Client: How does a nanobody grip a site where greasy helix side chains lie among charged ones? The target is a chemotaxis signal transduction protein from Marinobacterium stanieri.

Target: MDDLNSTLNRVLMADTDEQANTAEAIRHGFSINAWNFLLQADTHCEVATQQSICPIPGCSSWFSGFINHRGNVVPIYDLGVFLEPEAVKARSKGNTWFLLLGSHPDTAGFIIDQLPSILVDPSMSSEENPEVTPTALKDFIISTWNHNNRIWLEINHKALLEHFKAHTLFNKQQ

Starting nanobody: QVQLVETGGGLVQPGGSLRLSCTASGFDFSRYGMTWYRQAPGKQRELVAVIIASGSEANYTDSVRGRFTISRDNTKNMVYLQMNSLKPEDTAVYYCNVQSLNSWGQGTQVTVSS

Predicted complex (target, then binder):
Amino acid sequence: MDDLNSTLNRVLMADTDEQANTAEAIRHGFSINAWNFLLQADTHCEVATQQSICPIPGCSSWFSGFINHRGNVVPIYDLGVFLEPEAVKARSKGNTWFLLLGSHPDTAGFIIDQLPSILVDPSMSSEENPEVTPTALKDFIISTWNHNNRIWLEINHKALLEHFKAHTLFNKQQ
Amino acid sequence: QVQLVETGGGLVQPGGSLRLSCTASGFDFSRYGMTWYRQAPGKQRELVAVIIASGSEANYTDSVRGRFTISRDNTKNMVYLQMNSLKPEDTAVYYCNVQSLNSWGQGTQVTVSS
């Protein structure tokens, strides 16, 4: 079956179908606003589109709700809202993808508005705590990398997703 | 320096055809998939078509499936969008994009009007 999601995920794999040399380090990243985040090596990820989010009342603004992915309920988080809660929320889903991380039953996702990036042989930076690091994510950044004249913040997505899971519901106090 | 230059836009009547081209430079073109997007006035930019690095697999958003064809020539660092059976709803600025570099050209205007 040649659907849009299948082809998008093959694009995410770059040219792996035809490359025999595996000496190069292939990493995946994603961008939220002005920030570029690098996934840890060997992280399973998948791109999905064409799915409606089922919102849940009484949850934090950065929790968008759930999608149905291959028969499983997958939580979706809006990292852009988490990082910039004062910004106007995106209203349209016409160009919305979901970056899905992890394996069932623990799969969770981020809203992205650009396809994930493929980084070939990125370089770890010796610079510690670059100015671009968002304060809200300081405890979730593992290291800093450089690729194509951009700074990429390696993110501990598992720790971040556990943090989101623990804080999805509003506190009941007003 | 990554550069993407779209050409081939213009004014066409409904039912007509246009072929868009995108010239890519500044990166190893044959290693990356390529994507066409479009943005109509007052709307968000939307995905139109995607092609894998080898060119052997492509896919489309539902509104253009069967009418548009994406292709690439890795020897010339070019990606194309053949647009047939054009409708007024296809009026937009069309952009090519290399997935891993989040890099955009200036776009090319396509206008479908009587």

Consultant: It has to cover nonpolar surface while accommodating the nearby charges. All structures and binding outcomes here are computer predictions, not measurements. Numbering is sequential along each chain, rather than an antibody scheme. Each design is compared with the template, the best so far.

Client: I'm thinking about p.Ser54Asn with p.Gln99Pro. Worth it?

Consultant: Probably; a gain in binding is predicted. In CDR2, Ser54 grazes target Glu18, while Asn54 has no lasting contact. In CDR3, Gln99 meets target Val11 and Leu115; proline keeps only Leu115. Neither replacement can be credited alone, and both enter the template.

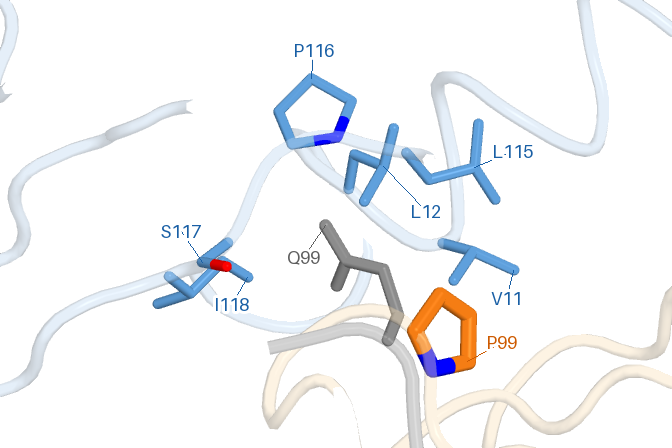
Replacement p.Gln99Pro near target Val11 and Leu115, with the old side chain gray, the new orange and target residues blue. The close-ups each come from a single predicted structure, whose polar contacts are dashed; the text follows the consensus of the predictions, so the two can differ.

Client: Would p.Pro99Arg mature affinity?

Consultant: No, predicted affinity erodes sharply. Proline rests against target Leu115, whereas arginine yields no reliable pose. A long, charged side chain probably suits this greasy patch poorly.

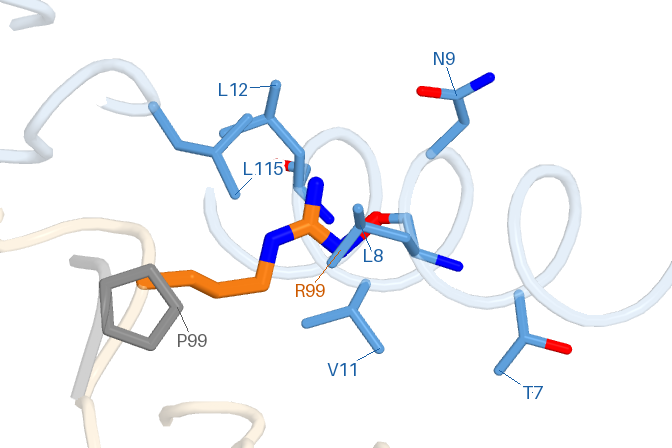
Replacement p.Pro99Arg near target Val11, Leu12 and Leu115.

Client: Does p.Gly33Thr make a better binder?

Consultant: No, a much worse one in the model. CDR1's Gly33 just brushes target Val11, and threonine leaves the docking uncertain. There may be no room for a side chain.

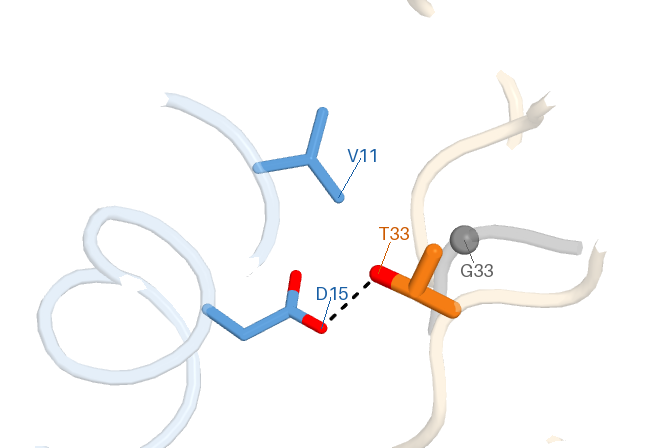
Replacement p.Gly33Thr near target Val11 and Asp15.

Client: Characterise the effect of p.Gly33Asp.

Consultant: Very unfavourable: predicted binding suffers badly. Again, glycine's light touch on target Val11 gives way to no dependable pose. Neutral and acidic replacements both fare poorly, suggesting a need for glycine's smallness or flexibility.

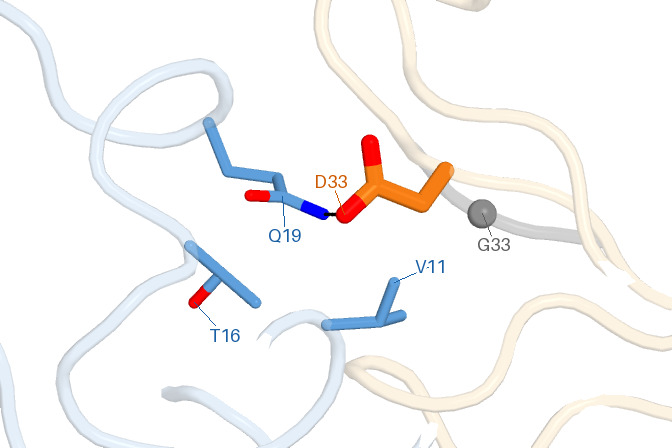
Replacement p.Gly33Asp near target Val11, Thr16 and Gln19.

Client: How does p.Pro99Leu affect recognition?

Consultant: Predicted recognition improves greatly. Proline reaches only target Leu115; leucine adds Val11, Leu12 and Ile118, and takes over binder Ser100's backbone hydrogen bond to Ile118. It plausibly fills a hydrophobic hollow, and its backbone NH can donate a bond, unlike proline's nitrogen. Leu99 joins the template.

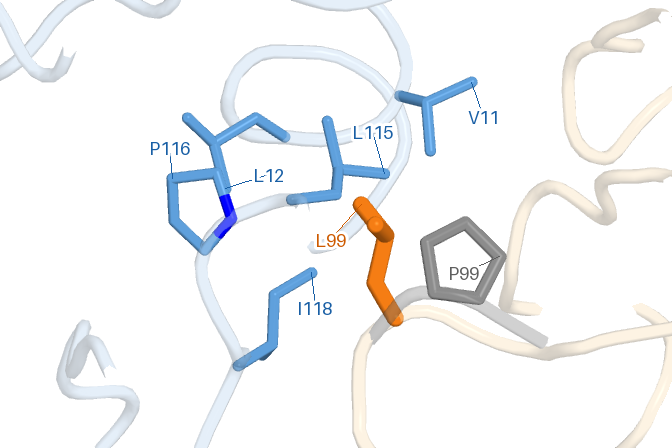
Replacement p.Pro99Leu among target Val11, Leu12, Leu115 and Ile118.

Client: Does p.Arg31Glu make the binder stickier?

Consultant: No, it is expected to be far less sticky. CDR1's Arg31 forms a salt bridge with target Glu24, whereas glutamate sits against target Glu18. Repulsion may outweigh the new contacts made by binder residues 32 and 33.

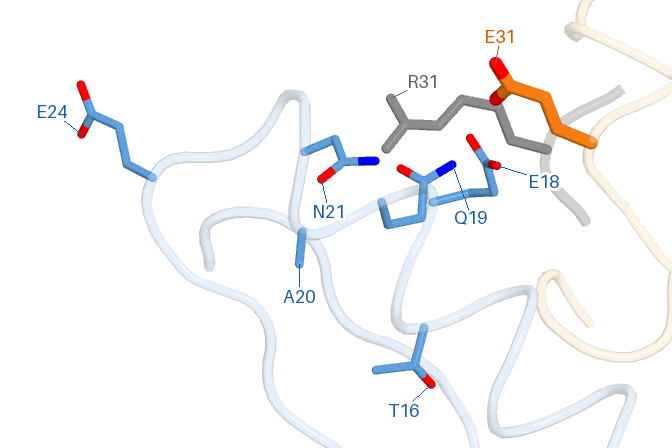
Replacement p.Arg31Glu near target Glu18 and Glu24.

Client: Is p.Ile52Tyr worth making?

Consultant: Probably not; binding is predicted to fall steeply. Tyrosine keeps this CDR2 position's packing on target Arg10 and Val11 and adds a hydrogen bond to Arg10. However, binder Leu47 leaves target Trp97, and binder Glu57 stops packing against Arg10. The bulky ring may unsettle the wider fit.

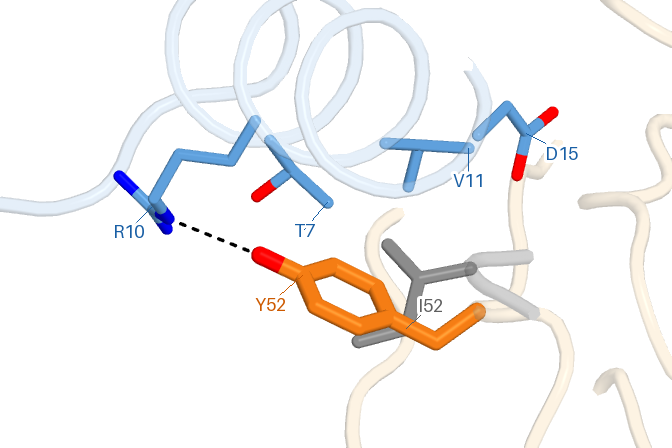
Replacement p.Ile52Tyr beside target Arg10 and Val11.

Client: Would p.Arg31Tyr with p.Ile52Pro count as affinity maturation?

Consultant: No, computed affinity drops heavily. Tyr31 trades the bridge to target Glu24 for packing on Glu18. Pro52 keeps target Val11 but loses Arg10, and binder Glu57 loses its hydrogen bond to target Thr7. Either replacement could be responsible.

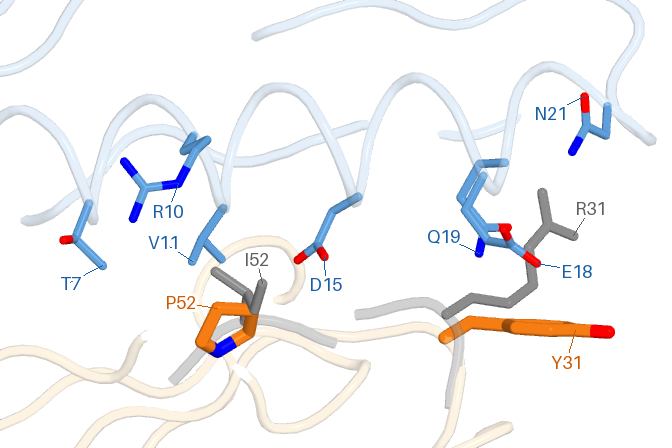
Replacements p.Arg31Tyr and p.Ile52Pro near target Arg10, Val11 and Glu18.

Client: Is the binder better with p.Ser100Gly?

Consultant: No, it is predicted to be worse. CDR3's Ser100 lies against target Ile118, and its backbone bonds to target Asn148. Glycine merely skims target residues 116 to 118, and may also loosen the loop.

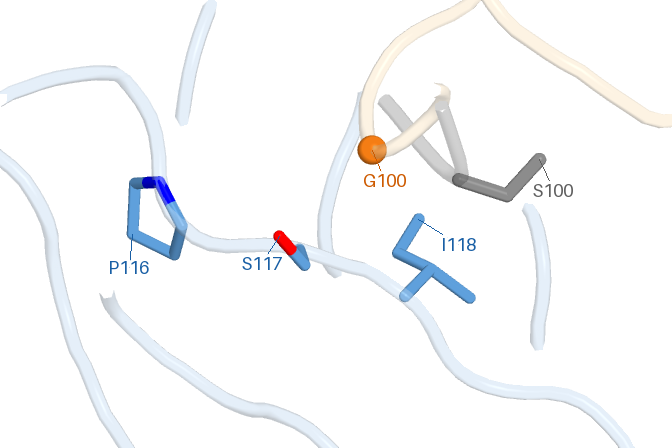
Replacement p.Ser100Gly near target Pro116, Ser117 and Ile118.

Client: How would you characterise p.Tyr32Val?

Consultant: Unfavourable: modelled binding suffers. CDR1's Tyr32 leans on target Val120, while valine hardly reaches that residue, Ile26 or Ile118. It may be too short. Binder Asp28 also ends up near the like-charged target Glu24.

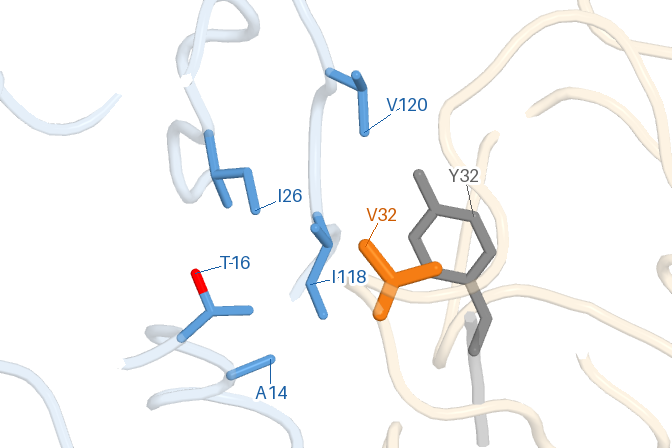
Replacement p.Tyr32Val near target Ile26, Ile118 and Val120.

Client: Help me understand what p.Ser103Met does to recognition.

Consultant: Recognition is predicted to suffer. Neither side chain at this CDR3 position holds a steady target contact, and binder Tyr32 even gains one with target Asp15. The contacts don't explain the loss.

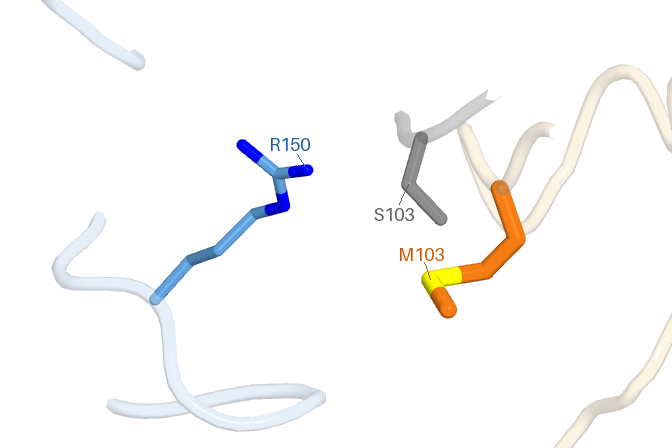
Replacement p.Ser103Met with target Arg150.

Client: Is it stickier with p.Ile52Tyr and p.Asn102Asp together?

Consultant: No, less sticky by prediction. Tyr52 adds target Asp15 to isoleucine's contacts. In CDR3, Asp102 exchanges a hydrogen bond to target Gln114 for a salt bridge with target Arg150. The loss is smaller than with Tyr52 alone, so that bridge may partly compensate.

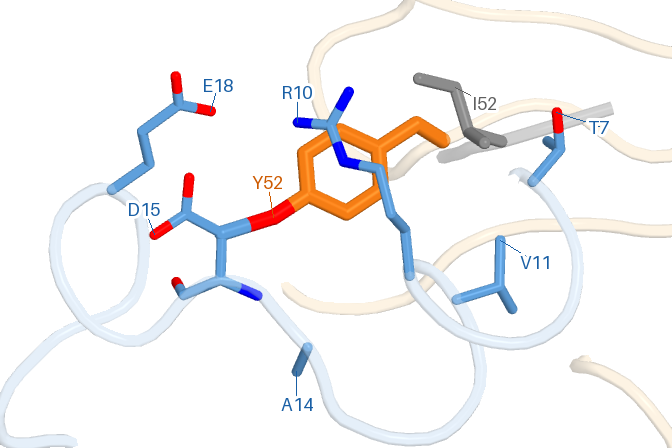
Replacement p.Ile52Tyr near target Arg10, Val11 and Asp15.

Client: What about p.Arg31Pro with p.Ile51Leu? Worth it?

Consultant: Probably not; a large fall in binding is predicted. Pro31 touches target Glu18 instead of bridging to Glu24, while CDR2 position 51 only grazes target Val11 either way. Every design lacking Arg31 loses heavily, which points toward proline without isolating it.

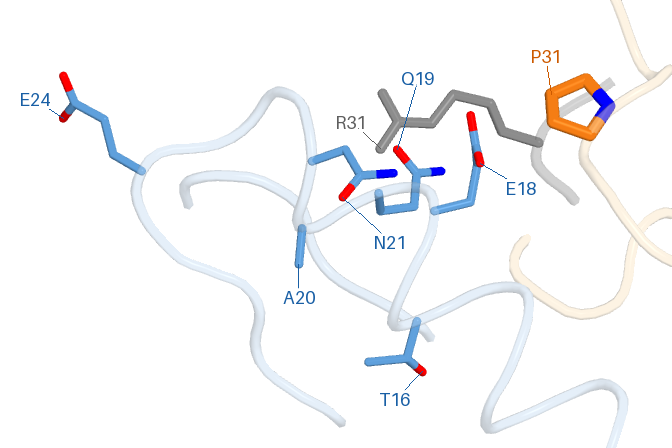
Replacement p.Arg31Pro near target Glu18 and Glu24.

Client: Is p.Val50Pro an affinity-maturing change?

Consultant: No, it greatly erodes predicted affinity. Proline keeps this CDR2 valine's contacts with target Thr7 and Leu8 and adds Leu4, but binder Arg31 loses its salt bridge. Proline may distort the supporting strand.

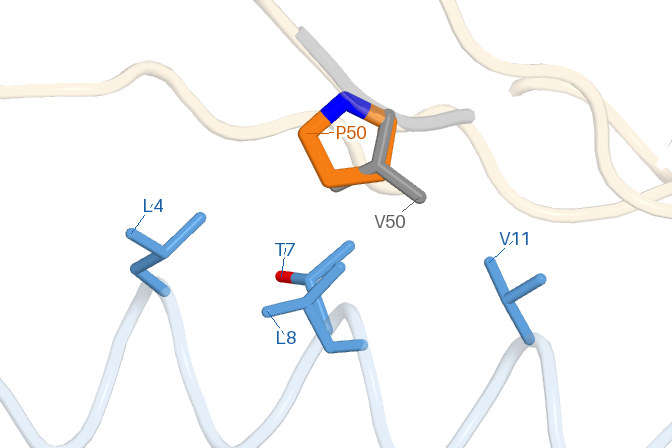
Replacement p.Val50Pro against target Leu4, Thr7 and Leu8.

Client: Does p.Glu57Asn improve the binder?

Consultant: No, the prediction is far worse. CDR2's Glu57 hydrogen-bonds to target Thr7, forms a salt bridge with target Arg10 and packs against both. Asparagine manages only a hydrogen bond to target Asp2, presumably lacking the reach and charge.

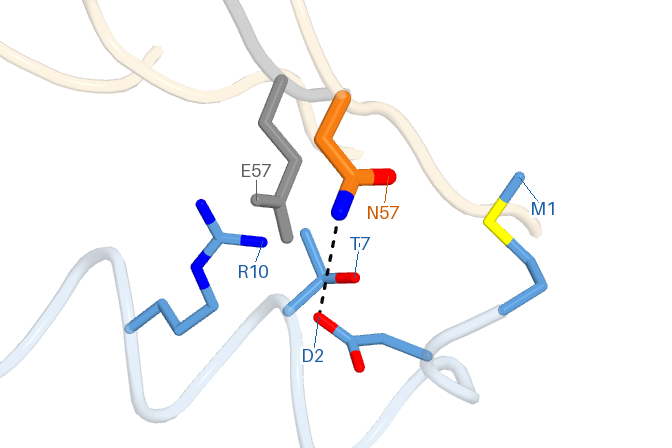
Replacement p.Glu57Asn near target Asp2, Thr7 and Arg10.

Client: Characterise p.Val50Gly for me.

Consultant: Strongly unfavourable for predicted binding. Valine covers target Thr7 and Leu8; with glycine, no trustworthy pose emerges. Removing the side chain probably leaves a gap against the helix.

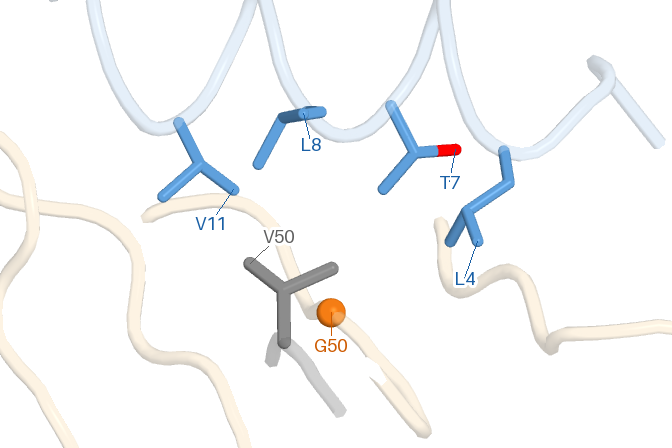
Replacement p.Val50Gly near target Thr7, Leu8 and Val11.

Client: What happens to recognition with p.Tyr32Leu?

Consultant: Predicted recognition improves. The pose shifts, and position 32 moves from target Val120 to Asp15 and Glu18. Binder Gly33 gains a backbone hydrogen bond to Asp15, while binder Arg31 gives up the Glu24 bridge to lie against Glu18. Longer than valine and smaller than tyrosine, leucine may let CDR1 settle there. It enters the template.

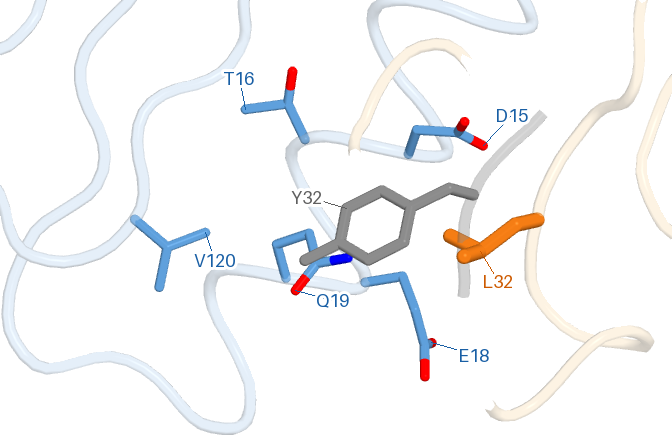
Replacement p.Tyr32Leu near target Asp15, Glu18 and Val120.

Client: Does p.Asn102Asp alone make this template stickier?

Consultant: No, it is modelled as less sticky. Asparagine grazes target Arg150; aspartate packs there and hydrogen-bonds to target Asn148 and Trp152. But the pose shifts, and CDR1 loses its Glu18 contacts and backbone bond to Asp15, which may cost more than CDR3 gains.

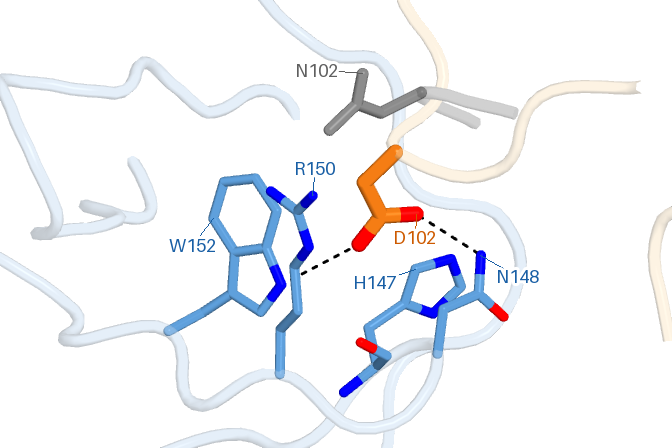
Replacement p.Asn102Asp near target Asn148, Arg150 and Trp152, with the old binder laid onto the new pose.

Client: Which design is best overall?

Consultant: The one carrying p.Tyr32Leu, p.Ser54Asn and p.Gln99Leu. It has a confidently modelled interface and is predicted to bind far better than the start.

Its sequence: QVQLVETGGGLVQPGGSLRLSCTASGFDFSRLGMTWYRQAPGKQRELVAVIIANGSEANYTDSVRGRFTISRDNTKNMVYLQMNSLKPEDTAVYYCNVLSLNSWGQGTQVTVSS

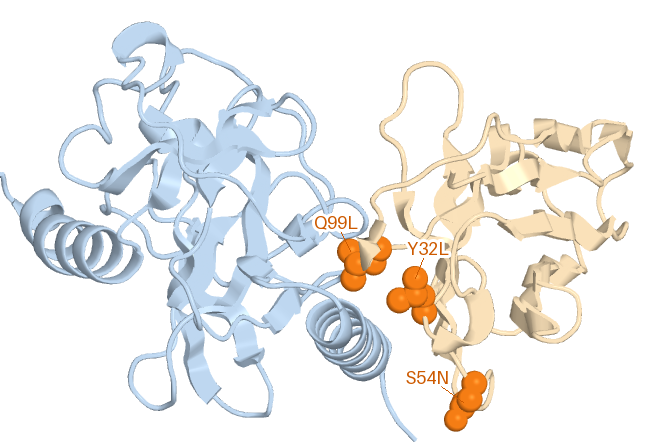
The whole final complex, target pale blue and binder pale orange, with side chains that differ from the start as orange spheres.

Client: So what does this target want?

Consultant: The predictions favor nonpolar cover: binder Leu99 on target Leu12 and Leu115, binder Val50 on target Thr7, Leu8 and Val11, and framework Leu47 on target Leu4, Leu8 and Trp97. Alongside, binder Glu57 supplies a long acidic side chain for target Arg10 and joins binder Asn59 in hydrogen bonding to target Thr7.

Near target Asp15, Glu18 and Gln19, they favor binder Arg31, a mid-sized Leu32, a bare Gly33 and a small polar Ser100. Arginine seems suited to this acidic stretch, although its Glu24 bridge is dispensable.

They disfavor arginine at binder position 99, threonine or aspartate at 33, an acid at 31, a bulky ring at 52, and proline or glycine at 50. An added hydrogen bond offers no assurance when established contacts slip elsewhere.